The target is ribonuclease VapC.

Target sequence: MIFVDTSVFMYAVGREHPLRQSARDFLEHSVEARSRLVTSAEVLQELLHAYIPADRITTLDAALTLARSLTEVWSVEEADVVHARTLADRHRALGARDLIHLACCQRRGVTEIKTFDRALASAFG

Starting nanobody, numbered sequentially along its chain: QVQLVESGGGLVQAGGSLRLSCAASGFTYGIPDLAWFRRAPGKEREFVAYIFDILGLYEYTDSVKGRFTISRDHAKNTVSLQMNSLRPEDTAVYYCAKAKYGNRDRYEYWGQGTRVTVSA

This is the structural model for those sequences.
């Protein structure tokens, strides 16, 4: 299982960008290799947060469709948030959302992530 | 609730053509990914073709490459399988299927199938 973070979906559906092809290549390879992809409701919330204030509803719908078609989407539970709080003591470079991603993955035994955030990637080891 | 319905099967002579269609309901914002499978008499179900529209992905099993084309029919809002140069070995019940969460090892949604018979 590979956890897919918000930036992957945003680059895959977004405007031309050097990372757009990298994001699309990862998703394409995952489909061809039959990799099991997962994400969380926190990632979907980040997509809403990014696109709704900018009135980019067509782009938001494309990102949500891509995520919901390719990944199993986890609920975020109170225990994930509590675990993220304990992780903050060991991962001082991570923001709260990244701590929630790490916590969700640790509590579910997922050790692989696709992200363009170097700090988050390093936290998976 | 996801439902998949195939149509377009029938009897055709070898060398002929058929176009199968798969209509789906219960998907929000359409169906970006869909596969065709077939089951010949006395055999296990086998993969035929795959489309993932958003990613522009198209795959075919070797025995149908160059003869079958999977596509999205935007006018009918369906996924189709155009089958040309049909052979008796293509005789099967054809199913459209949707993988659970993009996991192509676990197809969760299946149609009832449409029968294709290719006579010598």

All structures and binding outcomes here are computed predictions, not measurements.

## Positions 57 and 102

The first variant changes L to H at position 57, in the binder's CDR2, and G to L at position 102, in CDR3. In this model, the pair appears to leave the binder worse at binding the target. Neither design is placed reliably on VapC, so contacts cannot explain the difference. The starting design remains the running best.

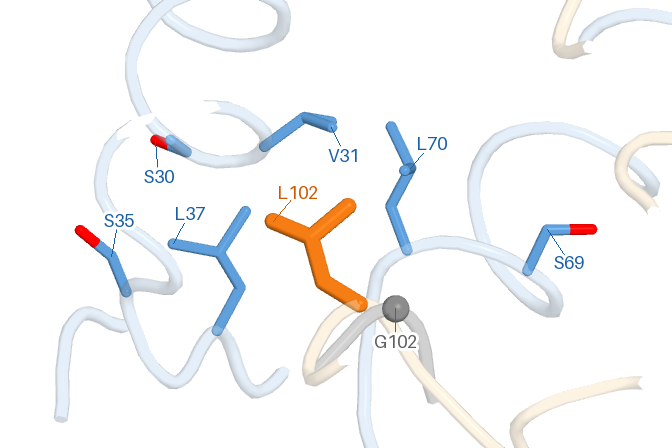
G to L at binder position 102, with the old residue in gray, the new one in orange and target residues including V31, S69 and L70 in blue. In every panel, a dashed line is a polar contact in that particular model; the text counts only contacts that most of the models share.

## Position 108

Relative to the running best, E to D at position 108, in CDR3, gives an equivalent predicted binder. The shorter acidic side chain makes no consistent contact with the target, which may be why it matters so little. The edit is not kept.

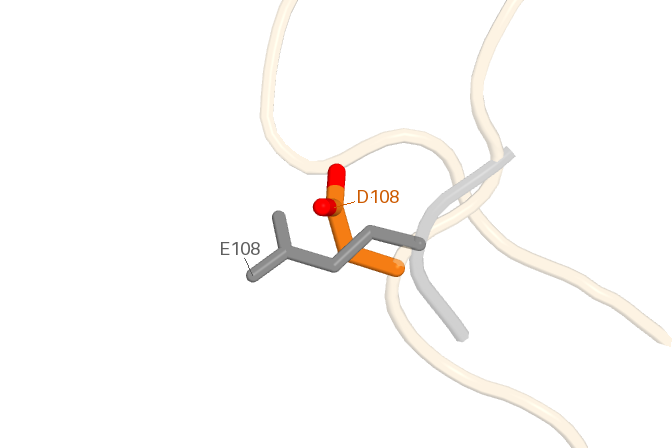
E to D at binder position 108, with no target residue near enough to draw.

## Position 29

By the model's reckoning, the variant with Y to N at position 29, in CDR1, is about as good a binder as the running best. The small, polar N29 only grazes target T65 and R68, probably too little to anchor the loop. The starting design stays.

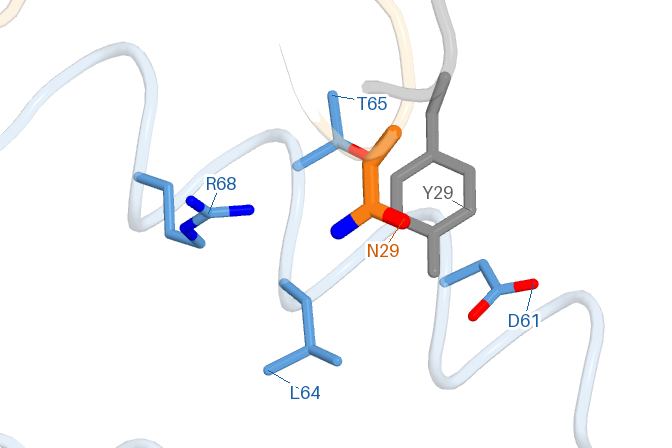
Y to N at binder position 29, beside target D61, L64, T65 and R68.

## Positions 29 and 99

In this model, Y to F at position 29 together with A to S at position 99 appears to improve binding. Where the start has no reliable placement, this variant rests F29 against D61 and L64 on a target helix. Binder S99, in CDR3, has no lasting contact. A nonpolar ring is a plausible partner for leucine, but the edits are not tested separately, so neither gets the credit alone. Both carry forward.

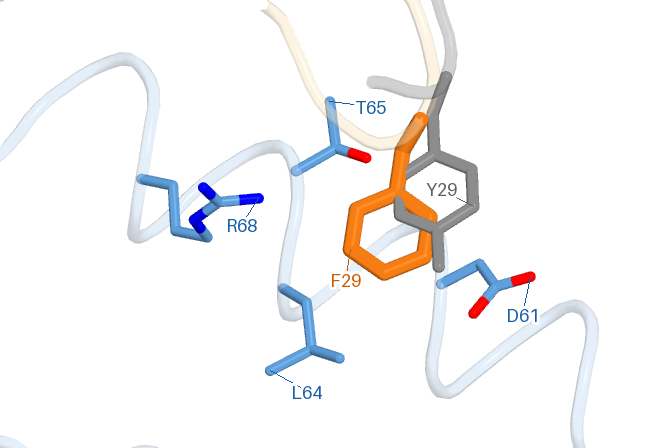
Y to F at binder position 29, beside target D61, L64, T65 and R68.

## Position 105

Relative to the running best, D to P at position 105, in CDR3, makes a better predicted binder. D105 only brushes target R34, whereas P105 sits against it. The contacts around it shift too. Binder L57 and N103 now lie against target V31, and N103 exchanges a hydrogen bond to the backbone of target A33 for one to that of L70. Binder R104 gives up its packing and backbone hydrogen bond with V31. Proline restricts the backbone and may hold CDR3 in a shape that fits better. The edit is kept.

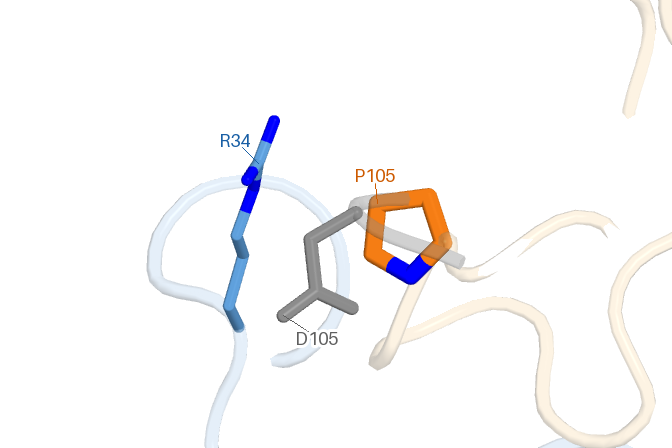
D to P at binder position 105, near target R34, with the old binder laid onto the new pose.

## Positions 52 and 55

By the model's reckoning, the variant with F to I at position 52 and L to Q at position 55 is a far weaker binder than the running best. Beforehand, these CDR2 residues cover a largely hydrophobic patch: F52 meets target V31, L66 and L70, and L55 meets target L27, E28 and L66. Afterward, the binder cannot be placed with confidence. Losing the ring while adding a polar amide probably covers the patch poorly, though each edit's share is unknown. Both are dropped.

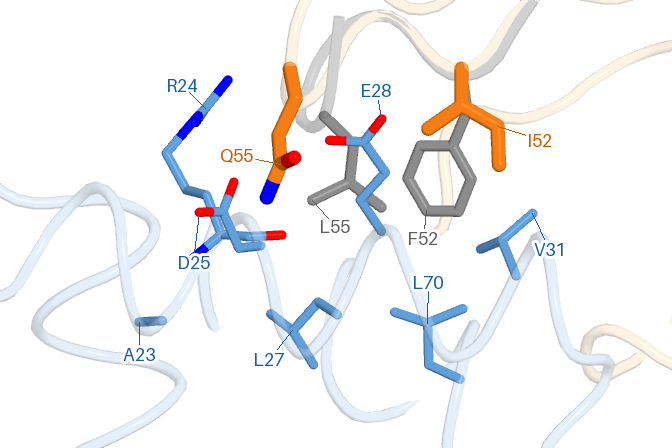
F to I at binder position 52 and L to Q at 55, laid onto the earlier design's pose near target L27, E28, V31 and L70.

## Positions 31, 57 and 102

This variant changes I to V at position 31, L to I at position 57 and G to A at position 102. In this model, the set appears to leave the binder better at binding the target.

The contacts do not explain the gain. Binder residue 31 still has no stable contact, 57 still leans on target E28 and V31, and 102 keeps its backbone-to-backbone hydrogen bond with target S69. Binder I54 even loses contact with target T65. All three edits enter the running best.

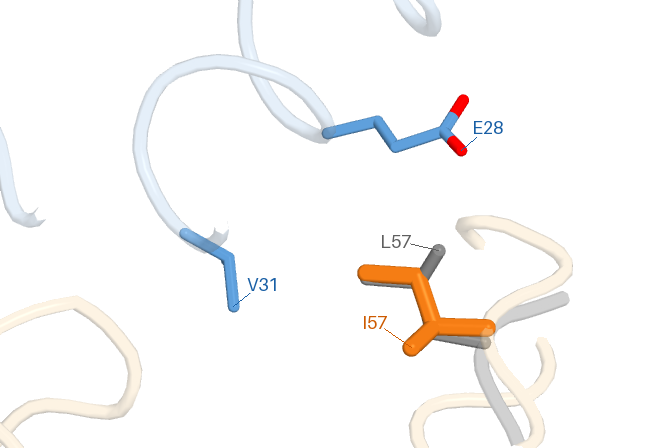
L to I at binder position 57, beside target E28 and V31.

## Positions 50, 100 and 102

Relative to the running best, combining Y to M at position 50, K to L at position 100 and A to N at position 102 makes a much poorer predicted binder. M50 skims target V31 as Y50 does, and L100 loses the lysine's faint contact with target R68 and S69. N102 keeps the backbone bond with target S69, adds a hydrogen bond to the S30 backbone and presses against V31.

Elsewhere, binder N103 loses its hydrogen bonds to the target backbone at S35 and L70, and binder D33 loses its bond to S69. Binder F52 gains contact with S69, while binder R104 bonds to the V31 backbone and approaches the like-charged target R34. The larger residue at 102 may displace its neighbors, but no edit is isolated. None is kept.

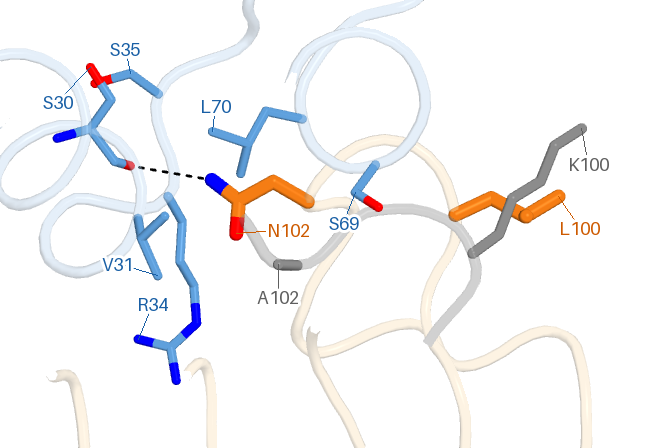
A to N at binder position 102 and K to L at 100, with target S30, V31, R34, S35, S69 and L70.

## Position 105

By the model's reckoning, the variant with P to A at position 105 is a weaker binder than the running best. Alanine hardly reaches target R34, against which proline fits closely. Proline now outperforms both aspartate and alanine, suggesting that its ring or rigidity matters beyond the removal of a negative charge. P105 stays.

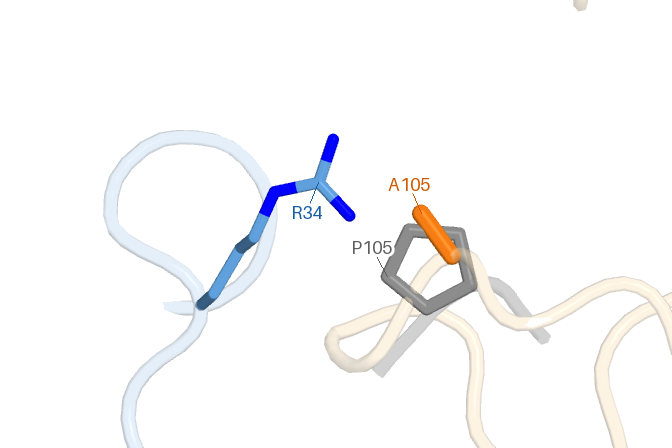
P to A at binder position 105, beside target R34.

## Positions 50 and 100

In this model, Y to W at position 50 with K to R at position 100 appears to leave binding no better or worse. The larger W50 makes fuller contact with target V31. R100 forms a hydrogen bond to the backbone of target R68 but also brings positive charges together. Binder I54 gains contact with target T65, binder R104 shifts its packing from target E72 to S35, and binder D33 loses its bond to target S69. Gains and costs may cancel. Neither edit carries forward.

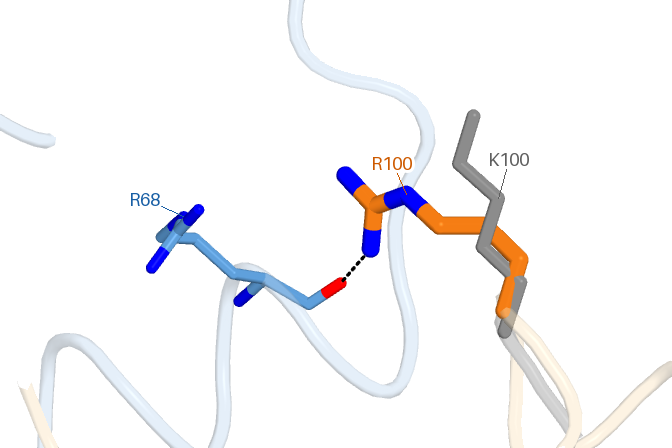
K to R at binder position 100, beside target R68.

## Positions 101 and 104

Relative to the running best, Y to F at position 101 with R to T at position 104 is predicted to make a far poorer binder. F101 lies against target T71 and E72 just as tyrosine does. R104 rests on target E72 and forms a salt bridge with it, despite the nearby positive charge of target R36, whereas T104 merely grazes target R34. Binder F29 also loses contact with target D61. The missing salt bridge is a likely cause, although the tyrosine's lost hydroxyl cannot be excluded. Both edits are dropped.

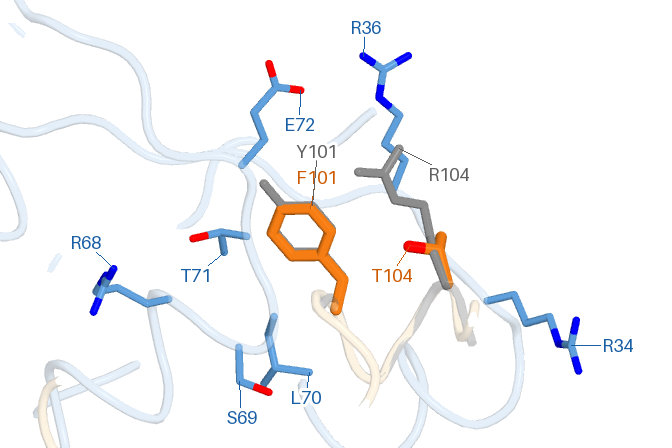
Y to F at binder position 101 and R to T at 104, with target residues including R34, R36, T71 and E72.

## Position 29

By the model's reckoning, the variant with F to Y at position 29 binds about as well as the running best. Both rings contact target L64, T65 and R68, and tyrosine gives up D61 while gaining a backbone hydrogen bond to T65. Binder L55 shifts from target L66 to E28. Either aromatic residue seems adequate in this setting, which cautions against assigning the earlier gain to F29 alone. F29 stays.

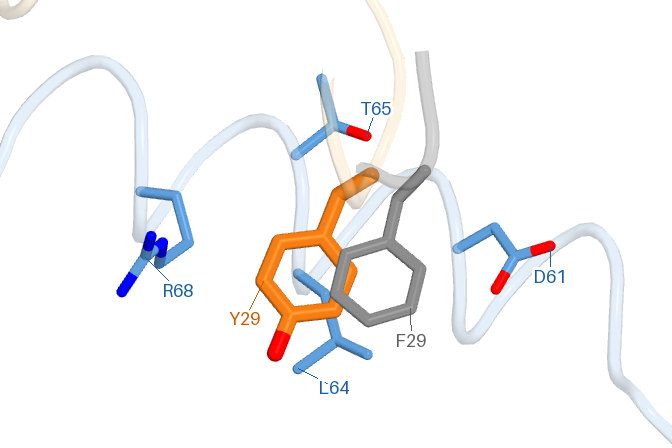
F to Y at binder position 29, beside target D61, L64, T65 and R68.

## Positions 29, 103 and 104

Here F to Y at position 29 accompanies N to G at position 103 and R to L at position 104. In this model, the combination appears to leave the binder far worse at binding the target, and no reliable placement remains.

In the running best, N103 nestles against target V31 and L70 and hydrogen-bonds to the backbone of S35 and L70. Glycine has no side chain for that job, and leucine cannot replace the salt bridge from R104 to target E72. Since Y29 alone is tolerated, the CDR3 edits are the probable cause, singly or together. Nothing is kept.

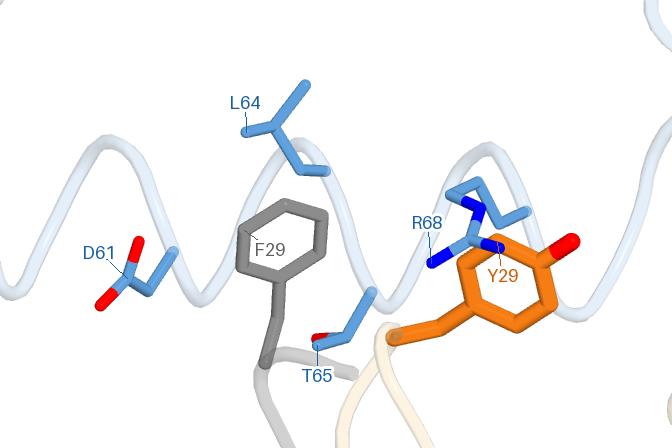
F to Y at binder position 29, laid onto the earlier design's pose beside target D61, L64, T65 and R68.

## Positions 32 and 104

Relative to the running best, P to R at position 32, in CDR1, with R to D at position 104 makes a much poorer predicted binder. R32 retains proline's contact with target T65, but D104 has no steady partner, and the salt bridge to target E72 disappears. Binder T28 gains contact with target R68, while binder D33 loses its bond to target S69 and binder F52 leaves target V31. Reversing the charge near E72 plausibly hurts, though the bulky R32 may contribute. The running best is unchanged.

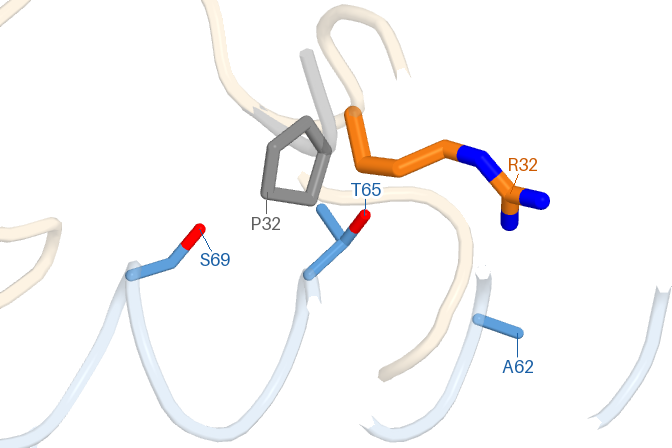
P to R at binder position 32, beside target A62, T65 and S69.

## Positions 28, 29 and 105

This variant changes T to P at position 28, F to Y at position 29 and P to D at position 105. By the model's reckoning, it is a far weaker binder than the running best. Residue 28 remains at the fringe, and Y29 keeps the ring's contacts while adding a backbone hydrogen bond to target T65. D105 leaves target R34 and only brushes R36.

Binder D33 and N103 lose hydrogen bonds to target S69 and S35, respectively, and binder L55 leaves target L66. New contacts with target V31 and L70 apparently do not compensate. Losing P105 fits the earlier results there, but P28 is untested alone. All three edits are dropped.

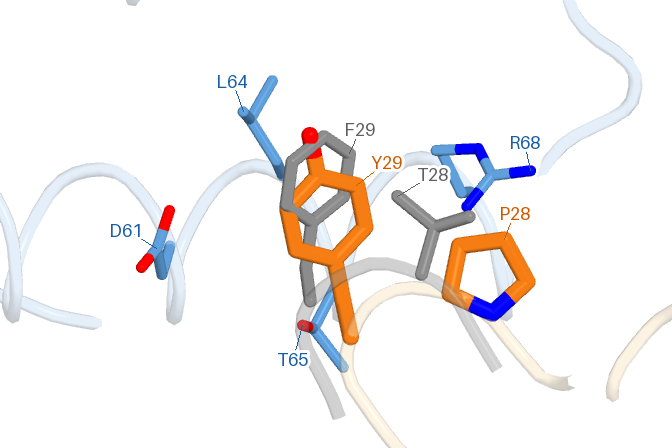
F to Y at binder position 29 and T to P at 28, beside target D61, L64, T65 and R68.

## Position 55

In this model, L to F at position 55 appears to leave binding about the same. The ring keeps leucine's contacts with target L27 and L66 and extends to R24, E28 and L70, while binder N103 gains contact with target S30. The wider footprint brings no clear benefit, perhaps because leucine already covers enough of the patch. L55 stays.

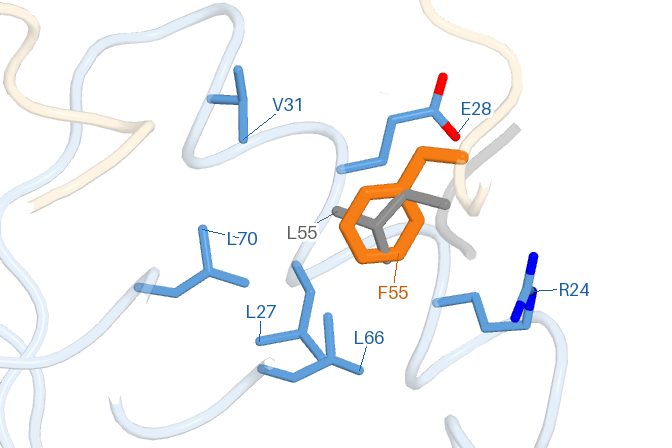
L to F at binder position 55, among target R24, L27, E28, V31, L66 and L70.

## Position 32

Relative to the running best, P to L at position 32 makes a better predicted binder. Leucine keeps the contact with target T65 and also reaches L66. In CDR2, I54 gains target V13, and L55 moves from target L66 to R24 and E28. Binder F29 loses contact with target R68, and binder D33 loses its hydrogen bond to target S69, so that bond seems dispensable. A longer nonpolar side chain may cover L66 from CDR1 and let CDR2 settle farther across the target. The edit is kept.

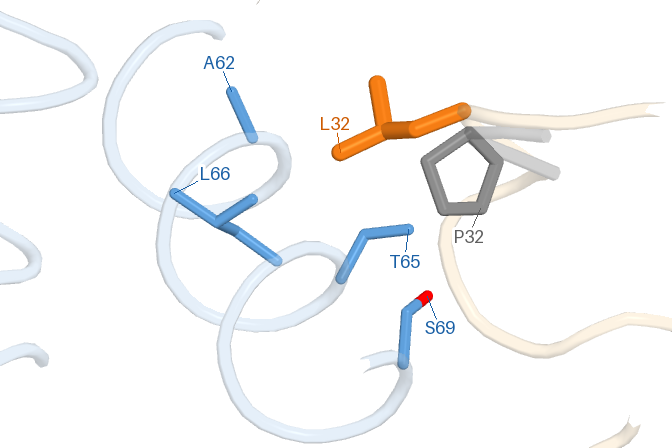
P to L at binder position 32, beside target A62, T65, L66 and S69.

## Position 28

By the model's reckoning, the variant with T to N at position 28 is about as good a binder as the running best. Both small polar residues only skim target T65 and R68, consistent with a peripheral position. The edit is not kept.

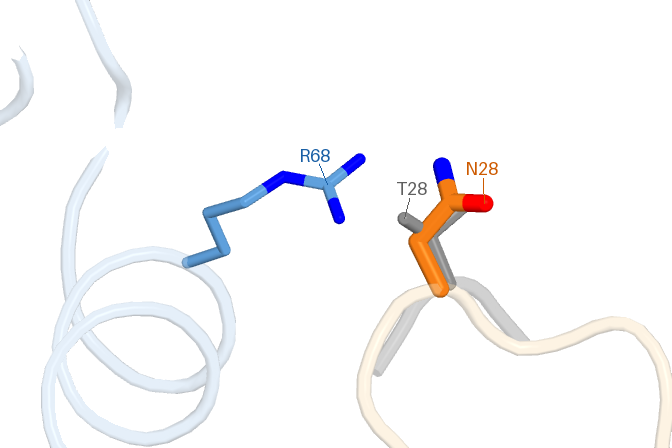
T to N at binder position 28, beside target R68.

## What the predictions favor

The overall best design is: QVQLVESGGGLVQAGGSLRLSCAASGFTFGVLDLAWFRRAPGKEREFVAYIFDILGIYEYTDSVKGRFTISRDHAKNTVSLQMNSLRPEDTAVYYCAKSKYANRPRYEYWGQGTRVTVSA

It differs from the start by F29, V31, L32, I57, S99, A102 and P105. It is predicted to bind far better, with a confidently modelled interface.

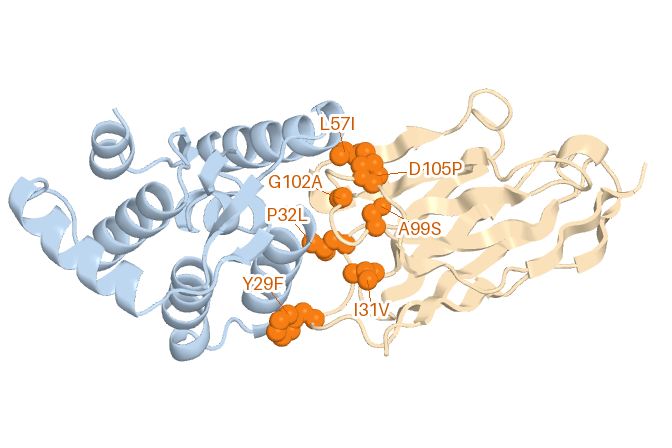
The whole final complex, with the target in pale blue, the binder in pale orange and side chains that differ from the start as orange spheres.

The predictions favor nonpolar coverage of the target's helices. In CDR1, that means F or Y at position 29 against target L64, and leucine at 32 against target T65 and L66. In CDR2, F52 covers target V31, L66 and L70, I54 meets V13, L or F at 55 meets L27, and I57 meets E28 and V31.

In CDR3, they favor more specific chemistry. The small A102 pairs its backbone with that of target S69, and N103 bonds to the target backbone at S35 and L70. The aromatic Y101 lies against target T71 and E72, the positive R104 forms a salt bridge with E72, and P105 sits against target R34. Single edits support L32 and P105 directly, while most other preferences are inferred from contacts or grouped edits.

The predictions argue against replacing P105, and against combinations that remove the charge at 104, disturb the hydrogen bonds of N103, or shrink 52 while making 55 polar. Extra contact alone is a poor guide, since the variants with larger aromatic side chains at 50 or 55 touch more of the target without improving predicted binding.